# Designing a minibinder for a bacterial four helix bundle protein

The target is a four helix bundle protein from bacteria.

Target sequence: MKLEEFKVYQLSMEIAEKIWAIVDGWNYFAKDTVGKQLVRAVDSVAANLSEGYGRYHFRESINFSCDSRGSLFETKTWLTKARNRKLLKTSDYLLFSQQIYDIGVRLNNYIKSIGKINNHKYNGAANDN

Starting binder sequence: MSSKGKKKVSKKKGYKLVLEVLKNSNGEYTPETKKKIMEVLDRLNPFDRFDARMKLFFAVHDAYNATPREGYEILVKLVKKILKELDQ

Every structure here is a prediction, and every binding outcome is computed from those structures rather than measured.

## The central face of the binder's third helix

The first mutant combines two changes in the binder's third helix, F50→E and M54→T. In the parent sequence, F50 rests against target residues R69, F73, G104 and N108, while M54 meets the target's F73, Y101, G104 and V105. The modelled interaction gets far weaker, and the binder has no reliable placement. A charged glutamate and a short, polar threonine probably cover this largely nonpolar surface poorly, though their effects cannot be separated.

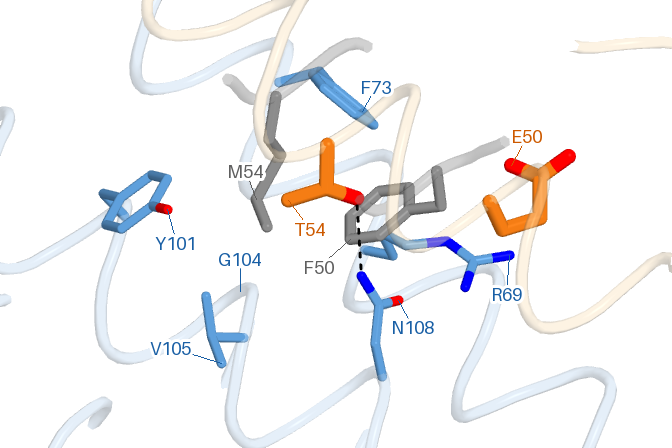
F50→E and M54→T near target R69, F73, Y101 and G104, with old side chains in gray, new ones in orange and target residues in blue. Here and below, any dashes link polar atoms that lie close in one sampled model; the discussion ignores those that don't recur across predictions.

Further along the helix, F58→N replaces a ring that lies against the target's K76, I100 and Y101. The result is a large predicted loss, with no dependable bound structure. Asparagine is small and polar, so it likely leaves I100 and Y101 without their hydrophobic partner. The parent sequence is kept.

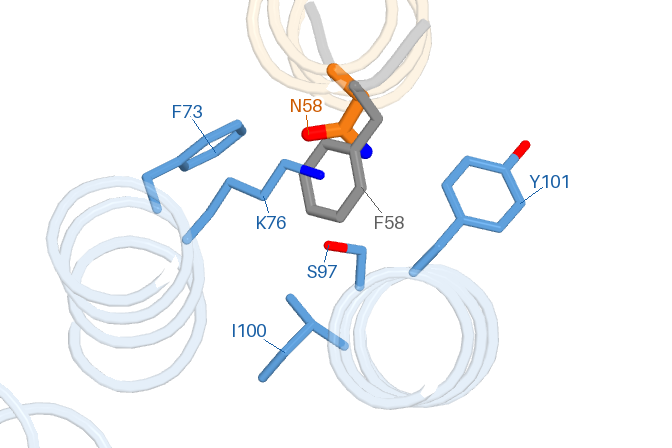
F58→N beside target K76, I100 and Y101.

The next mutant pairs F57→I with F58→L. Binder F57 touches the target's F73 and K76, beside the patch that F58 covers. Predicted binding falls sharply, and the position of the binder becomes uncertain. Both replacements are hydrophobic, which suggests that greasiness alone is not enough and that at least one of the rings matters for its size or flat shape.

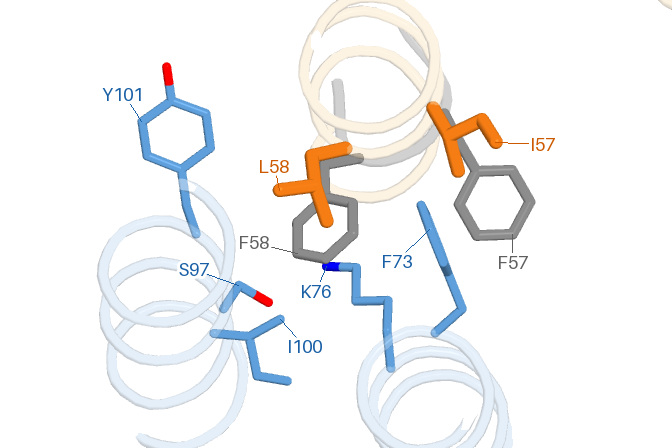
F57→I and F58→L near target F73, K76, I100 and Y101.

D62→P changes a binder aspartate that forms a salt bridge with target K76, hydrogen-bonds to Y93 and S97, and touches L94. The modelled interaction becomes much weaker, leaving no trustworthy complex to inspect. Proline cannot make those polar side-chain bonds, and it lacks the backbone NH that a helix relies on. Either cost could explain the result.

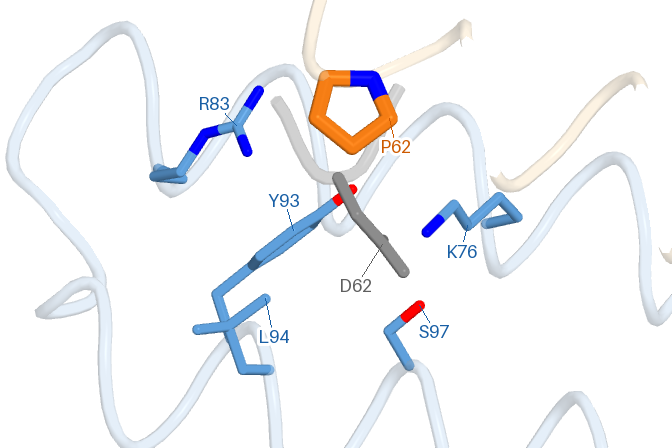
D62→P laid onto the parent's pose, with target K76, Y93, L94 and S97.

M54→Q and D62→E come together, altering the binder's contact with target F73, Y101, G104 and V105 and its polar links to K76, Y93 and S97. A large predicted loss follows, again without a settled binding mode. Glutamine has roughly methionine's length but a polar tip, and glutamate keeps the charge but holds it one carbon further out. Either could spoil a close fit.

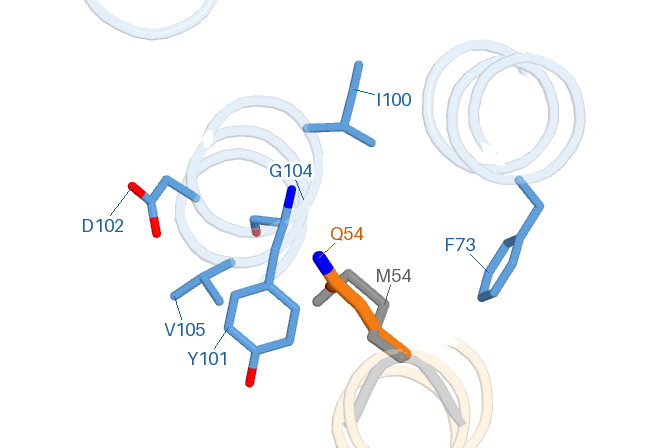
M54→Q laid onto the parent's pose, with target F73, Y101, G104 and V105.

M54→V changes only the methionine that reaches toward target G104 and its neighbors. The modelled interaction is far weaker, and the binder cannot be placed with confidence. Glycine has no side chain, so G104 presumably leaves a hollow that long, flexible methionine can fill. Valine is short, branched near the backbone and less comfortable in a helix. The starting design remains the parent sequence.

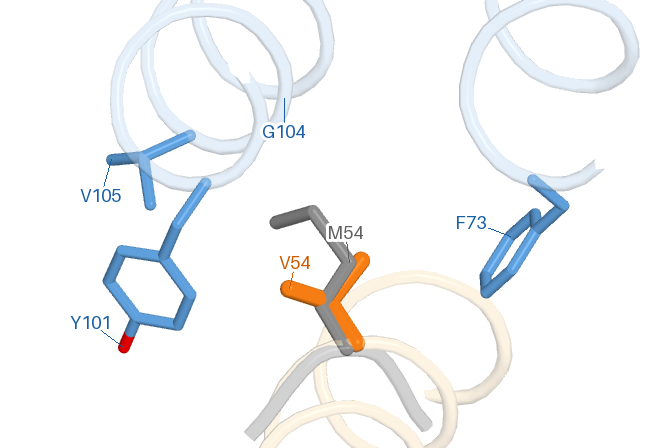
M54→V facing target F73, Y101, G104 and V105.

## The phenylalanines along the helix

F47→L and F50→Q change neighboring rings near the start of the helix. Binder F47 leans on the target's I111 and K112 and makes a backbone hydrogen bond to N108, while F50 spans R69, F73, G104 and N108. The pair brings a steep predicted loss and no credible docked arrangement. A polar residue at 50 is a plausible cause, but this mutant alone cannot show it.

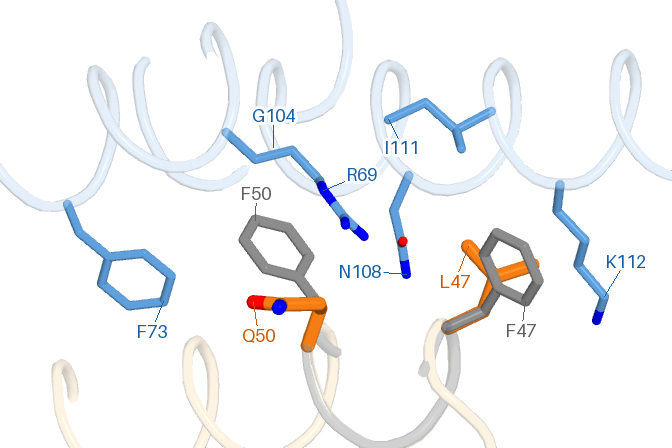
F47→L and F50→Q laid onto the parent's pose, with target R69, F73, N108, I111 and K112.

F47→M swaps the ring beside target I111 and K112 for a flexible chain. The modelled interaction is about as strong as before, so the change is not kept. M47 retains the backbone bond and both contacts, and also lies against N108. Elsewhere, binder D62 loses its hydrogen bond to target Y93. Position 47 apparently does not need an aromatic ring.

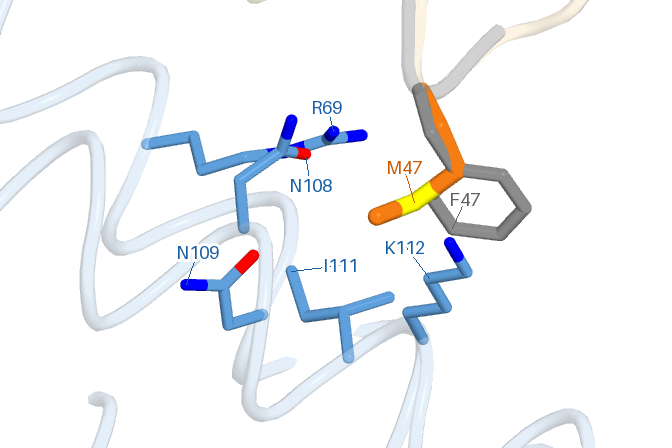
F47→M near target N108, I111 and K112.

F58→M makes the same swap at the ring touching target K76, I100 and Y101. Here the modelled interaction gets much weaker, and no convincing complex emerges. Asparagine and methionine have each fared badly alone at 58, as has leucine in a double mutant. The likely need is a broad aromatic face against this patch.

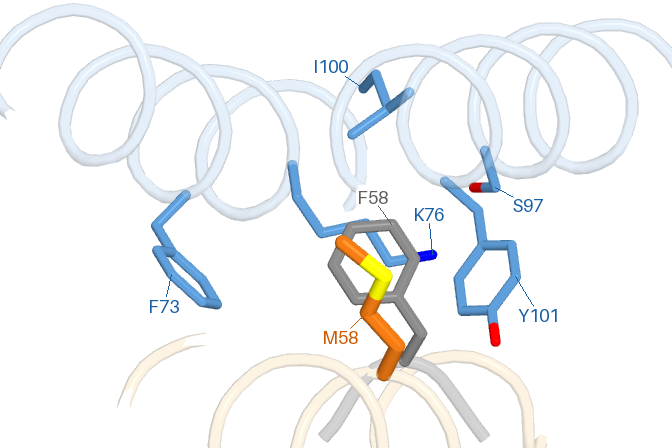
F58→M beside target K76, I100 and Y101.

F47→L now appears alone, replacing the ring next to target I111 and K112. It gives a clear predicted gain, and this mutant becomes the parent sequence. L47 keeps the backbone bond to N108 and touches N108, I111 and K112, while binder D62 again loses its bond to target Y93. Methionine shows the same pattern, so the contacts do not explain leucine's advantage. The result does point to F50→Q as the likely problem in the earlier pair.

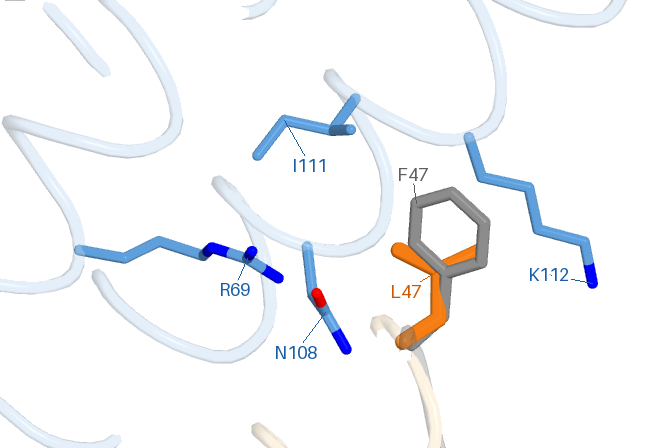
F47→L near target N108, I111 and K112.

## The helix flanks and the following loop

K55→N and Y64→W change two peripheral binder residues. In the current parent sequence, K55 only grazes target Y101, and Y64, in the loop after the helix, rests against target R83. The predicted loss is large, and the bound orientation is left in doubt. Tryptophan may be too bulky for this spot, or asparagine may destabilize the helix. Neither change is tested alone.

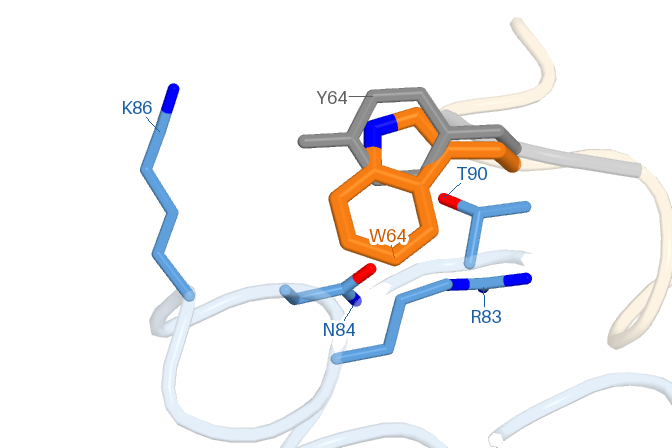
Y64→W laid onto the parent's pose, with target R83, N84, K86 and T90.

The next mutant carries R53→M and H61→D. Binder R53 lies against target F73, while H61 touches T80 and makes backbone hydrogen bonds to R83 and Y93. The modelled interaction gets stronger, and both changes join L47 in the parent sequence.

M53 still meets F73. D61 keeps the backbone bond to R83 and touches K76, giving up T80 and Y93. Other binder residues adjust: F58 gains target F73, D62 recovers its bond to Y93, Y64 touches N84, and F57 loses F73 and K76. Methionine may suit the F73 ring, and the pair lowers the binder's positive charge opposite K76 and R83, but neither change can take the credit alone.

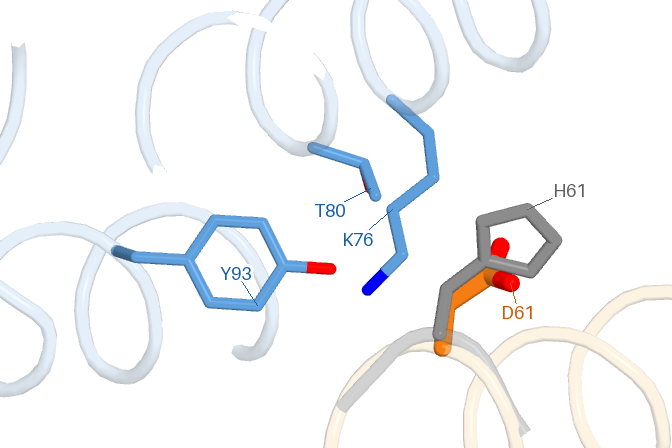
H61→D near target K76, T80 and Y93.

## The start of the helix and nearby loops

L47→N puts a small polar residue in place of the leucine touching target N108, I111 and K112. The outcome is a clear predicted gain, and N47 is carried forward. It gives up those packing contacts, keeps the backbone bond to N108 and adds a hydrogen bond to target R69. That new bond plausibly outweighs the lost packing. Asparagine also often caps the start of a helix, which could help here.

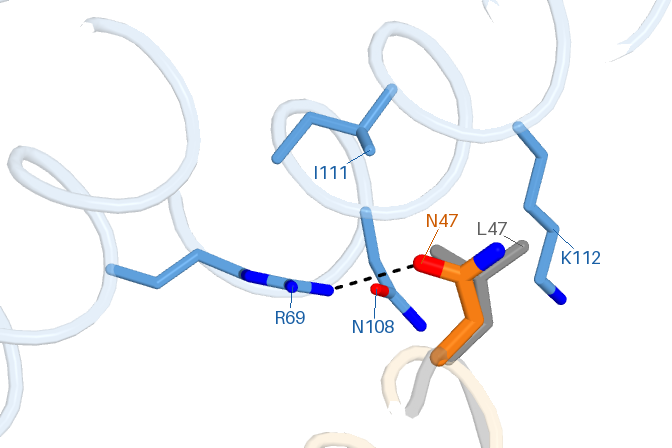
L47→N among target R69, N108, I111 and K112.

F50→L and D51→N change adjacent binder residues. F50 covers target R69, F73, G104 and N108, whereas D51 only brushes N108. The modelled interaction gets far weaker, so the parent sequence stands. L50 still reaches R69 and F73 but loses G104 and N108, and N51 makes only faint contact with V105 and N108. Leucine seems too small to span the site. This fits the other losses involving F50, although each includes a second change.

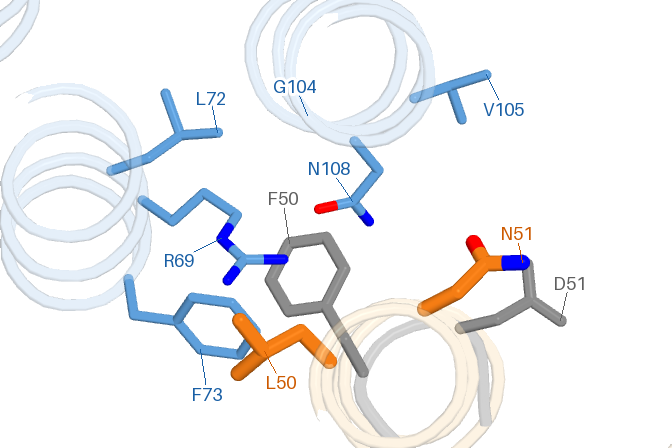
F50→L and D51→N near target R69, F73, G104, V105 and N108.

N45→D and P46→G sit where a binder loop enters the third helix. N45 has no lasting contact with the target, and P46 just skims target R69. Predicted binding is essentially unchanged, and the pair is not adopted. D45 stays clear of the target and G46 remains marginal to R69, so the added charge and flexibility appear to find little to act on.

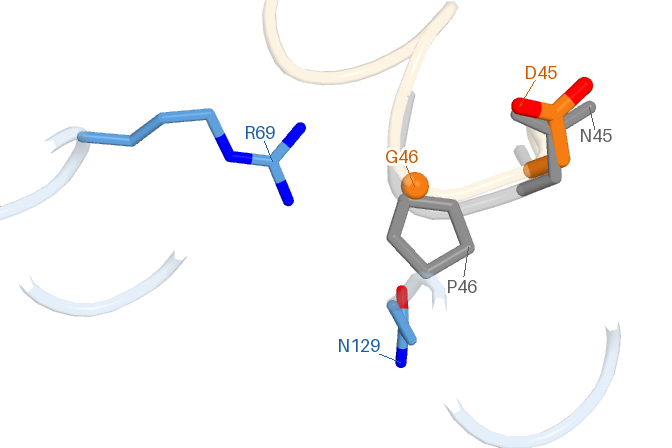
N45→D and P46→G, with target R69 and N129.

E28→K reverses a charge in a binder loop that makes no consistent contact with the target. There is neither a predicted gain nor a loss to speak of, and the parent sequence keeps E28. The lysine also stays away from the target, probably too far off for its charge to matter.

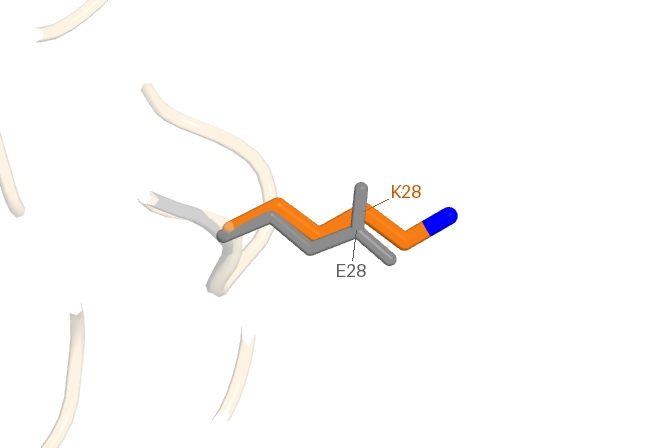
E28→K, with no target residue close enough to be drawn.

D51→L replaces the binder aspartate at the fringe of target N108 with a hydrophobic residue. The modelled interaction holds about level, and the change is left out. L51 makes only glancing contact with the target's Y101, V105 and N108, likely too little to add useful packing. This tolerance at 51 makes F50→L the more probable cause of the loss seen with D51→N.

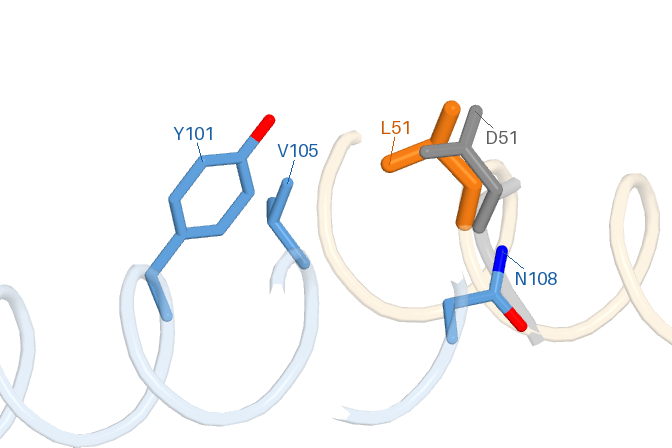
D51→L near target Y101, V105 and N108.

## What this target wants from a binder

The best design overall carries F47→N, R53→M and H61→D. Its interface is predicted with confidence, and its modelled interaction is far stronger than that of the starting design.

Final binder sequence: MSSKGKKKVSKKKGYKLVLEVLKNSNGEYTPETKKKIMEVLDRLNPNDRFDAMMKLFFAVDDAYNATPREGYEILVKLVKKILKELDQ

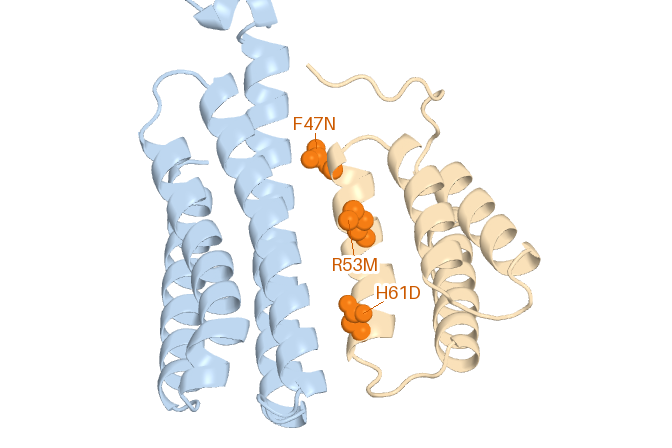
The final complex, with the target in pale blue, the binder in pale orange and side chains that differ from the start as orange spheres.

The predictions favor one helix presenting large nonpolar side chains at binder positions 50, 54 and 58. Phenylalanine at 50 spans the target from R69 and F73 to G104 and N108. Methionine at 54 reaches in among F73, Y101, G104 and V105. Phenylalanine at 58 covers F73, K76, I100 and Y101. Single changes support the choices at 54 and 58, while the case for 50 rests on double mutants.

At the ends of this strip, the predictions favor short polar side chains. Asparagine at binder position 47 hydrogen-bonds to target R69, and aspartate at 62 engages target K76, Y93 and S97. Binder M53 and D61 are favored as a pair, with M53 against target F73 and the D61 backbone bonded to R83. Binder Y64 also rests on R83.

The predictions argue against smaller or polar residues at binder positions 50, 54 and 58, against proline at 62, and against combining K55→N with Y64→W. The changes tried at 28, 45 and 46, and leucine at 51, make little computed difference.